# Reading a mixed-charge helical face: a nanobody against an archaeal phosphoglycerate mutase

The target is a 2,3-bisphosphoglycerate-dependent phosphoglycerate mutase from Archaea, a member of a family that shuffles phosphate between two positions of a glycolytic intermediate. The binder is a nanobody.

Target sequence: MVDTIFLVRHAESEANKDRVYAGWSDSKLTALGMQQAESLKKRLGREGIGRVFSSDLERVRNTLGCLDLKCPVEFSSELRERNYGALEGTKWEDDPLRQKHHFDPLIRPPGGESAKDVQLRTWHFFQKKVFMAQEEKVLVVSHHTPLVTFICKFLGMPLNRWRAFRLGNAGLCILINEDGLWRVSLWNSMSALGLQNYGPLLENKK

Starting nanobody: DVQLVESGGGLVQPGGSLRLSCAASESIFRGSNMAWYRQGPGEQRELVAVISSKGVTAYADSVKGRFTISRDNAKNMVYLLMSNLRPEDTAVYYCNRLLAEPWGQGTQVTVSS

Modelled complex:
Amino acid sequence: MVDTIFLVRHAESEANKDRVYAGWSDSKLTALGMQQAESLKKRLGREGIGRVFSSDLERVRNTLGCLDLKCPVEFSSELRERNYGALEGTKWEDDPLRQKHHFDPLIRPPGGESAKDVQLRTWHFFQKKVFMAQEEKVLVVSHHTPLVTFICKFLGMPLNRWRAFRLGNAGLCILINEDGLWRVSLWNSMSALGLQNYGPLLENKK
Amino acid sequence: DVQLVESGGGLVQPGGSLRLSCAASESIFRGSNMAWYRQGPGEQRELVAVISSKGVTAYADSVKGRFTISRDNAKNMVYLLMSNLRPEDTAVYYCNRLLAEPWGQGTQVTVSS
């Protein structure tokens, strides 16, 4: 039965570098993203991870491919990034409703998802798959919105506070169950990657 | 002793092409993400191109569209095909596992009229 969950946001993609809404659209990893993934490979290499649950989007598959873990992998669309609908492919700075899309957990871009929609599907996946895993140590590789909205629900926090959690590209989080209590042991560790790897999340602060 | 050997450098005119080769021991190569770096005169070493063990590639902005990294897993080889070379590409080129040390001797590429 699982007692340790590693959470990872995919490595830097071209859309992150260019400050473009990617959502469900494909985006390739940058050279920096490949370096981030290599640093994560070294950090995770001795942890004894027995199973991986992964988003099926290309940038996550490619991050995971760089990690080269030898355990079973289950891909799921339930771990995808927020669908940004009509905004996909546009720059953040060109979105006149950026503040609402960024902070209002209930707003849906046309054809897209709210942060609440993402929280619901991500939470259900964790309940039916991740917390039910038989392996002691599992890894979840996903995106910013699924992971930060998941942690809000996991900790019983109001969803409108999800932007209070920073999670950088290739940021590492660890949840540990000790005596029946799940604890956040680590959130958004960037120590293997250096401070410069705080990229797009820091740039969003304006 | 020597586990990485770069070759294929030389003198070339602007707009020309070169193909660099990197021979690695199986112990270095198997399962590794591999990269080409370069270091110009008085400059720091910079990442040029990377290829994962699964064939995923990425490039520095300065070389995108001109350089192509590839690998031959049967021969434990990594290649860098450089096209449309510019004087700014003049450097010693090194091959290694991504983010690893130590470095080989590299291969000199000189782009000059």

Residues are numbered sequentially along each chain shown, not by an antibody scheme. All structures here, and all gains, losses and ties, are computational estimates rather than measurements.

The site poses a mixed chemical problem. Most of it is helical surface, with loops at the edges. The target's Lys17, Lys41 and Lys42 bring positive charge; its Glu14, Glu38 and Asp68 bring negative charge. Between them lie greasier or smaller residues: Ala31, Met34, Gly65 and Cys66. A binder has to cover the greasy patch without stranding charge, and still satisfy the polar groups around it.

The starting nanobody is the first template. Each step below is compared with the template of the moment, and a variant replaces it only if it is predicted to bind better.

## Step 1: p.Gly31Asp with p.Leu99Ile

Scoring p.Gly31Asp together with p.Leu99Ile suggests poorer binding to the target, so the template stays. In the template, Gly31 (CDR1) makes a backbone hydrogen bond to the target's Lys41. Leu99 (CDR3) lies against the target's Gln35 and Glu38, and its backbone hydrogen-bonds to Lys42. The model finds no reliable placement for the variant, so its new contacts cannot be read. One possible reason is shape: isoleucine branches closer to the backbone than leucine and may fit less well here.

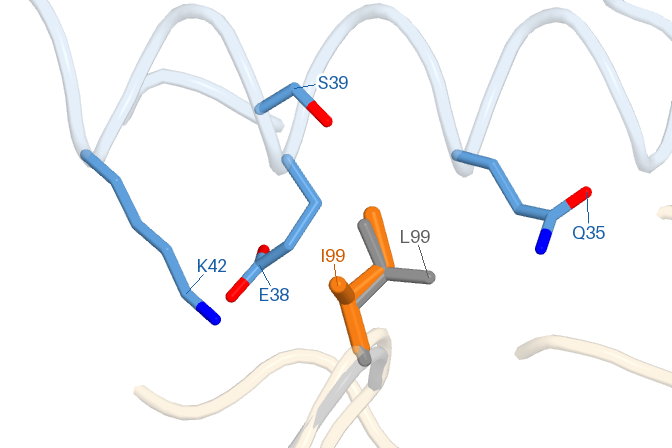
Close-up of p.Leu99Ile, with the old side chain in gray, the new one in orange and the target's Gln35, Glu38, Ser39 and Lys42 in blue. Only one of the repeated predictions is pictured each time, with dashes for its possible hydrogen bonds; the text follows the consensus of the predictions, so the two can differ.

## Step 2: p.Gly31Asn with p.Asn33Leu

With p.Gly31Asn and p.Asn33Leu, predicted binding comes out much weaker than for the running best, and the template is kept. Asn33 (CDR1) starts with two side-chain hydrogen bonds, one to the target's Glu38 and one to the backbone of its Cys66. The variant's pose is too uncertain to show what replaces them. Leucine cannot hydrogen-bond through its side chain, which probably costs both links, though the pair does not separate the two substitutions.

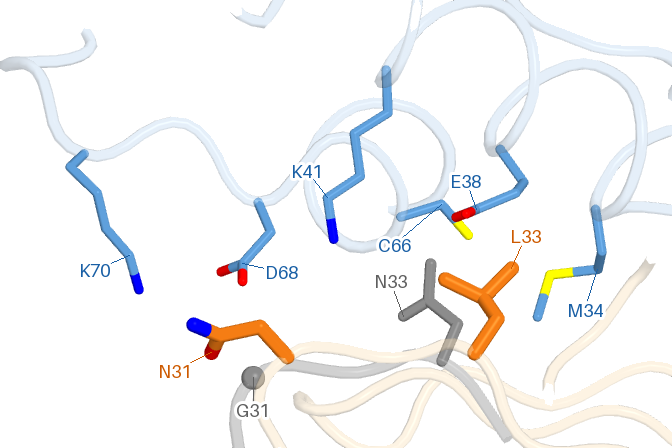
Close-up of p.Asn33Leu and p.Gly31Asn near the target's Met34, Glu38, Lys41, Cys66, Asp68 and Lys70.

## Step 3: p.Gly31Ser with p.Asn33Leu

The variant with p.Gly31Ser and p.Asn33Leu is thought to leave this binder far less able to bind the target; the template stands. Position 31 now carries a small hydroxyl side chain, while position 33 again swaps an amide for a hydrocarbon. Once more the model offers no dependable pose. The likeliest reading is the same: the polar links to the target's Glu38 and Cys66 have no replacement in leucine.

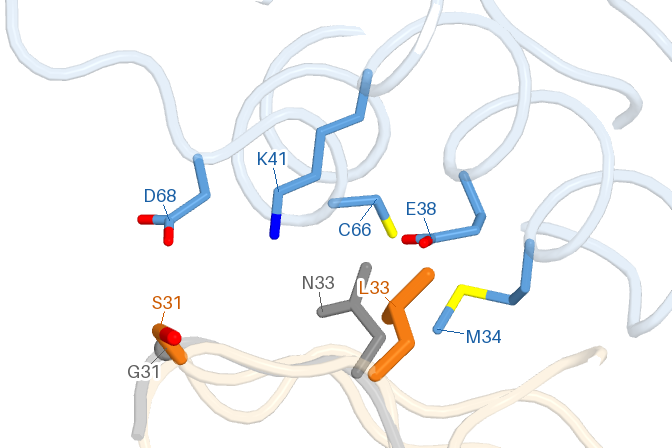
Close-up of p.Asn33Leu and p.Gly31Ser near the target's Met34, Glu38, Lys41, Cys66 and Asp68.

## Step 4: p.Gly31Ser with p.Leu98Glu

With p.Gly31Ser and p.Leu98Glu, the predicted association of this binder with the target seems to deteriorate badly, and nothing is carried forward. Leu98 (CDR3) packs in the template against the target's Met34, Gln35 and Glu38. Where the new glutamate would settle is unclear from the model. A plausible reason for the loss is that a negative charge replaces a greasy side chain beside Met34 and close to the like-charged Glu38.

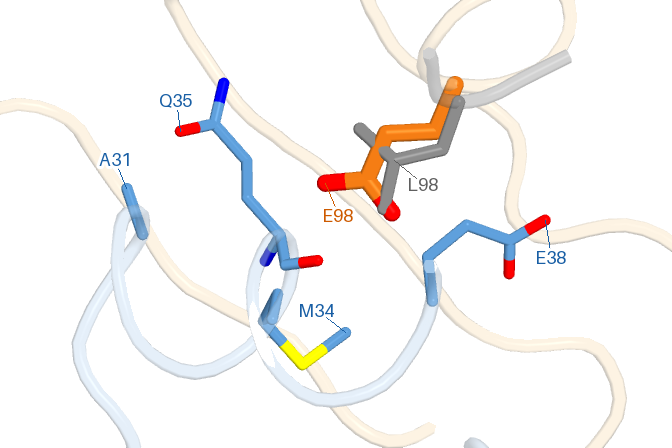
Close-up of p.Leu98Glu near the target's Ala31, Met34, Gln35 and Glu38.

## Step 5: p.Ile51Val with p.Ser52Asn

If we introduce p.Ile51Val and p.Ser52Asn, what we will see, by prediction, is much looser binding, so the template remains. Both residues sit in CDR2 and make only slight contact: Ile51 with the target's Met34, Ser52 with Met34 and Cys66. The variant has no trustworthy pose. Such light contacts do not explain so large a loss, and the pair leaves open which substitution matters more.

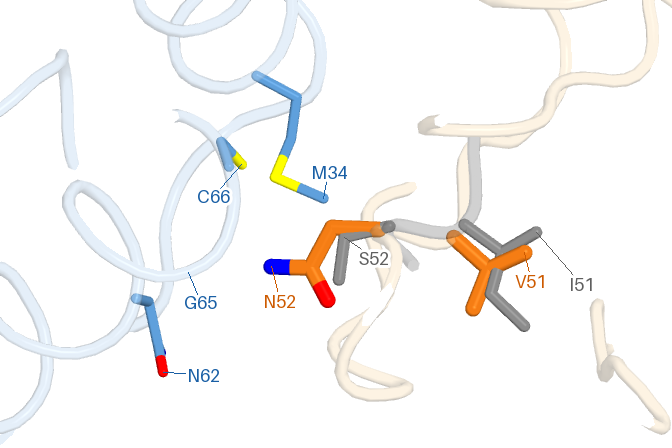
Close-up of p.Ser52Asn and p.Ile51Val near the target's Met34, Asn62, Gly65 and Cys66.

## Step 6: p.Asn33Tyr with p.Leu99Phe

Once the variant with p.Asn33Tyr and p.Leu99Phe is considered, binding to the target is expected to decrease sharply relative to the running best, which is retained. Asn33 gives up its place between the target's Glu38 and Cys66 to a much larger aromatic ring. Leu99, resting on Gln35 and Glu38, does the same. No new contacts can be assigned with confidence. Added bulk at two close-contact positions is a reasonable suspect, but the blame cannot be divided.

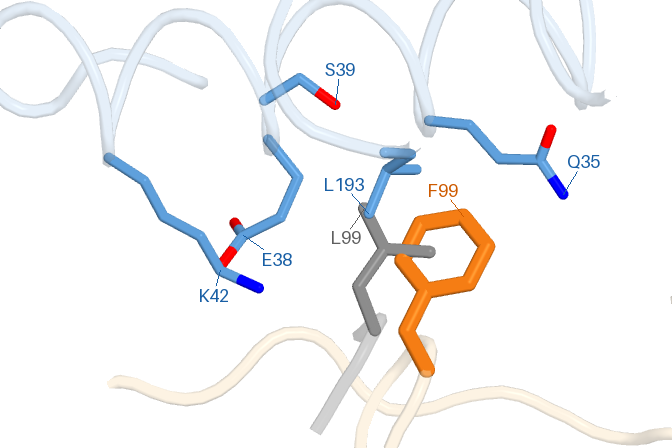
Close-up of p.Leu99Phe near the target's Gln35, Glu38, Ser39, Lys42 and Leu193.

## Step 7: p.Leu98Ala with p.Leu99Ala

Scoring p.Leu98Ala with p.Leu99Ala suggests poorer binding to the target, and the template holds its place. The two leucines form neighboring CDR3 contacts, Leu98 over the target's Met34, Gln35 and Glu38, Leu99 over Gln35 and Glu38. Alanine keeps the nonpolar character but is much shorter. The pose is again unresolved; lost contact area is the simplest inference, with the two positions not separated.

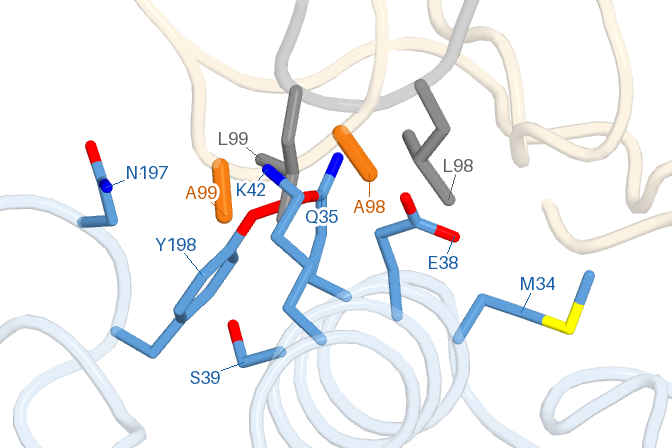
Close-up of p.Leu99Ala and p.Leu98Ala near the target's Met34, Gln35, Glu38, Ser39, Lys42, Asn197 and Tyr198.

## Step 8: p.Val56Ile with p.Leu99Ile

With p.Val56Ile and p.Leu99Ile, binding comes out far weaker than for the running best in the prediction, and the template is unchanged. Val56 (CDR2) packs against the target's Met34 and Asn62, while Leu99 makes the CDR3 contacts already described. The variant cannot be placed reliably. Both substitutions are conservative in polarity, so a mismatch of shape is more likely than one of chemistry, at either position or both.

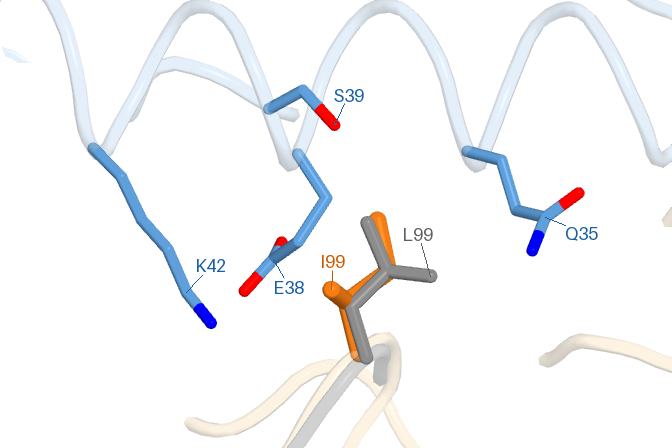
Close-up of p.Leu99Ile near the target's Gln35, Glu38, Ser39 and Lys42.

## Step 9: p.Gly31Asn with p.Lys54Arg

The variant with p.Gly31Asn and p.Lys54Arg is thought to leave this binder just as able to bind the target; with no gain, the template stays. Here the pose is clear. Asn31 keeps the backbone hydrogen bond to the target's Lys41. Arg54 (CDR2) keeps what Lys54 had, packing on Gly65 and a salt bridge with Asp68. Arginine preserves lysine's positive charge, which fits the level result.

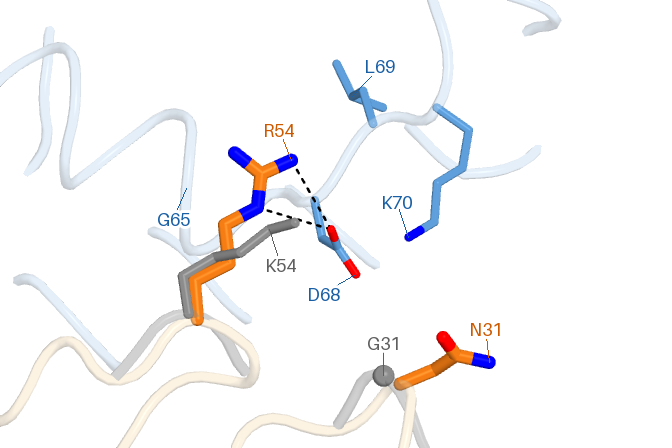
Close-up of p.Lys54Arg and p.Gly31Asn near the target's Gly65, Asp68, Leu69 and Lys70.

## Step 10: p.Gly31Glu with p.Lys54Leu

With p.Gly31Glu and p.Lys54Leu, the association of this binder with the target is predicted to improve, and the variant becomes the new template. Glu31 retains the backbone hydrogen bond to the target's Lys41. Leu54 gives up the salt bridge with Asp68 but packs on both Gly65 and Asp68. Nearby, the side chain of Ser52 gains a hydrogen bond to the backbone of Gly65 and packs on Cys66, and Ser53 gains a hydrogen bond to Asp68. These new CDR2 contacts probably outweigh the lost charge pair, though the pair of substitutions shares the credit.

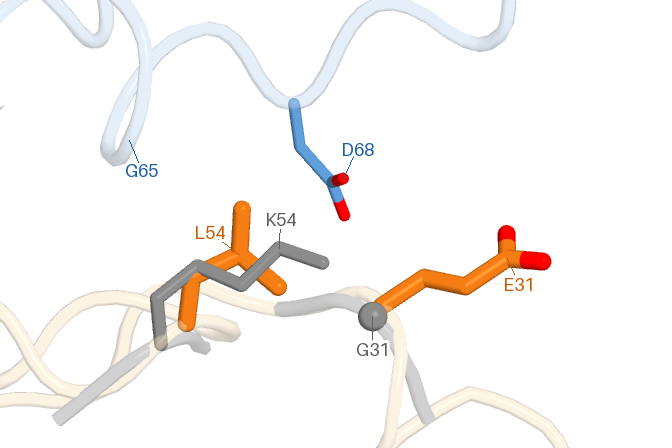
Close-up of p.Lys54Leu and p.Gly31Glu near the target's Gly65 and Asp68.

## Step 11: p.Val56Pro with p.Leu98Arg

If we introduce p.Val56Pro and p.Leu98Arg into the new template, what we will see is much looser predicted binding, so that template stays. Val56 now packs on the target's Met34, Asn62, Gly65 and Cys66, and Leu98 still covers Met34, Gln35 and Glu38. The variant yields no reliable pose. Arginine could in principle attract Glu38, yet it puts a charge where a greasy side chain met Met34, which may be part of the cost.

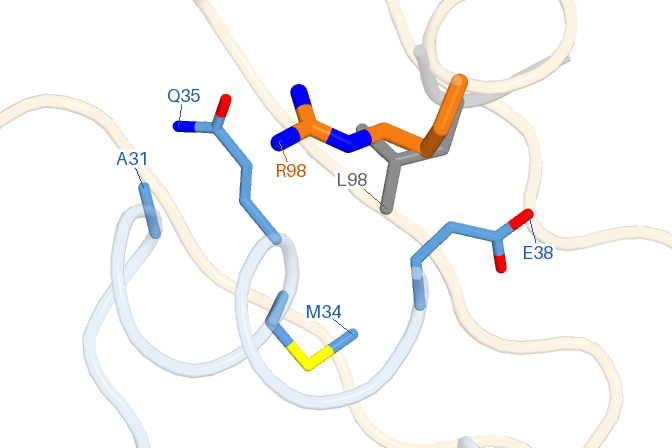
Close-up of p.Leu98Arg, laid onto the earlier design's pose, near the target's Ala31, Met34, Gln35 and Glu38.

## Step 12: p.Ser53Val with p.Tyr59His

Once the variant with p.Ser53Val and p.Tyr59His is considered, binding is expected to decrease sharply relative to the running best, and the template is kept. Ser53 loses its hydrogen bond to the target's Asp68; Val53 only grazes that residue. Position 59 has a slight contact with Ala31 before and after. Elsewhere, Ser52 loses its hydrogen bond to the Gly65 backbone, Leu54 its packing on Asp68, and Val56 its packing on Gly65. Valine's side chain cannot hydrogen-bond, a likely contributor.

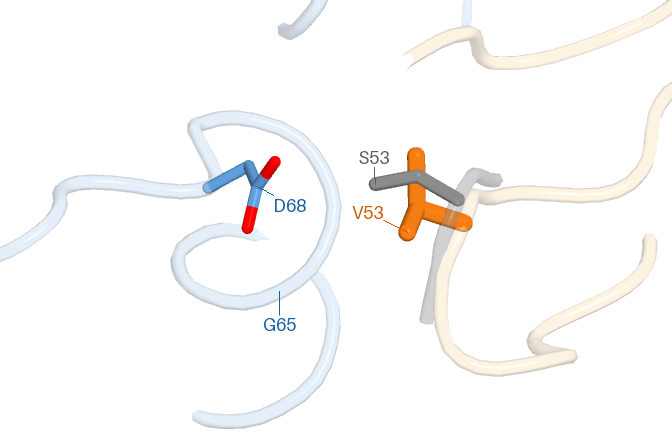
Close-up of p.Ser53Val near the target's Gly65 and Asp68.

## Step 13: p.Ser52Arg with p.Leu54Tyr

Scoring p.Ser52Arg with p.Leu54Tyr suggests much poorer binding to the target, leaving the template in place. Ser52 hydrogen-bonds to the backbone of the target's Gly65 and packs on Cys66, while Leu54 packs on Gly65 and Asp68. The variant's contacts cannot be read with confidence. Both replacements are much larger, so crowding is a fair inference, without saying which one is responsible.

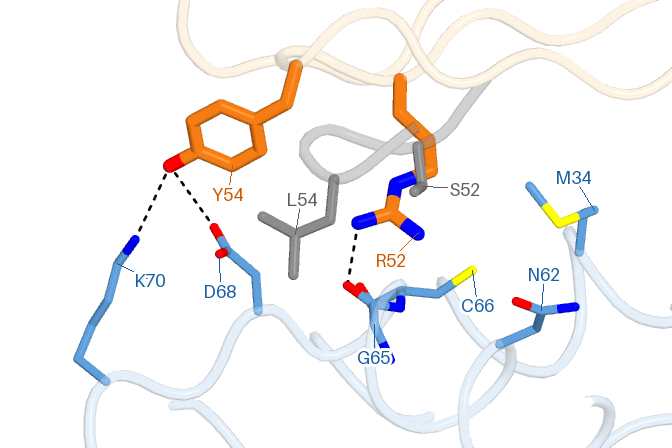
Close-up of p.Ser52Arg and p.Leu54Tyr near the target's Met34, Asn62, Gly65, Cys66, Asp68 and Lys70.

## Step 14: p.Val50Glu with p.Ser53Thr

With p.Val50Glu and p.Ser53Thr, predicted binding comes out much weaker than for the running best, and the template is not replaced. Val50 (CDR2) packs on the target's Met34, and Ser53 hydrogen-bonds to Asp68. The model gives no settled pose. Threonine keeps serine's hydroxyl, so the more obvious problem is a charged glutamate facing greasy Met34, though the pair does not prove it.

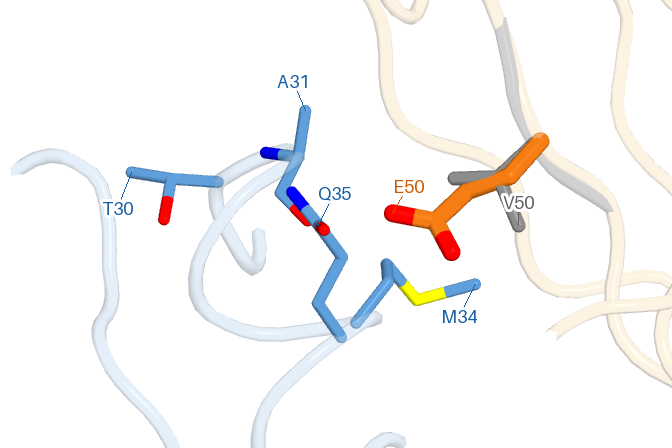
Close-up of p.Val50Glu, laid onto the earlier design's pose, near the target's Thr30, Ala31, Met34 and Gln35.

## Step 15: p.Thr57Trp with p.Leu99Gln

The variant with p.Thr57Trp and p.Leu99Gln is thought to leave this binder better able to bind the target, and it becomes the template. Thr57 (CDR2) has only a slight contact with the target's Met34; Trp57 packs on Lys28 instead. Gln99 still packs on Glu38, and its side chain hydrogen-bonds to the backbone of Gln35. Ala58 and Leu98 lose their packing on Met34, so the gain has a price. The new aromatic surface and the new polar link may both help, but they are not tested apart.

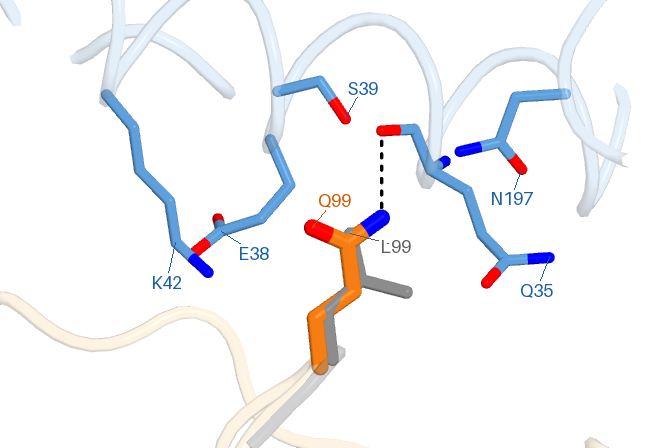
Close-up of p.Leu99Gln near the target's Gln35, Glu38, Ser39, Lys42 and Asn197.

## The best design

The last template is the overall best, predicted to bind far better than the starting nanobody, with a confidently modelled interface. It carries p.Gly31Glu, p.Lys54Leu, p.Thr57Trp and p.Leu99Gln.

Final nanobody: DVQLVESGGGLVQPGGSLRLSCAASESIFRESNMAWYRQGPGEQRELVAVISSLGVWAYADSVKGRFTISRDNAKNMVYLLMSNLRPEDTAVYYCNRLQAEPWGQGTQVTVSS

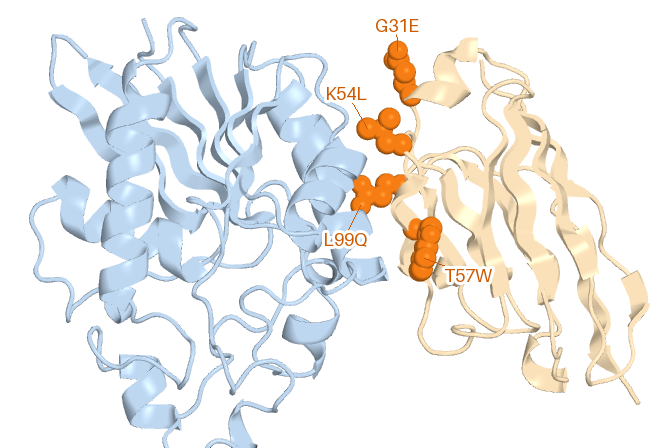
The whole final complex, with the target in pale blue, the binder in pale orange and the side chains that differ from the start as orange spheres.

## What this target wants from a binder

The predictions favor a CDR2 that fits closely. Small serines at positions 52 and 53 reach the target's Gly65 backbone and Asp68, and every replacement tried at either comes with a large predicted loss, always in company. Leucine at 54 does well beside Gly65 and Asp68; arginine there merely matches lysine. Valines at 50 and 56 cover Met34, and their replacements fare badly. Tryptophan at 57 adds contact with Lys28.

In CDR1, asparagine at 33 looks valuable for its links to Glu38 and the Cys66 backbone; both leucine and tyrosine accompany large losses. Position 31 is more tolerant, since its contact with Lys41 comes from the backbone. Glutamate there belongs to a predicted improvement, but its own share is unknown.

In CDR3, position 98 favors leucine: glutamate, arginine and alanine all appear in weaker variants. Position 99 seems to need an unbranched start and moderate length more than greasiness, as glutamine appears in a gain while isoleucine, phenylalanine and alanine appear in losses. In the framework, Asp61 and Lys64 pair with the target's Lys17 and Glu14, and are best left alone for want of any test.

What to avoid, on these predictions, is charge facing Met34, bulk at the serines, and loss of the hydrogen bonds from Asn33. Most substitutions arrive in pairs, so testing them singly would be the most informative next move.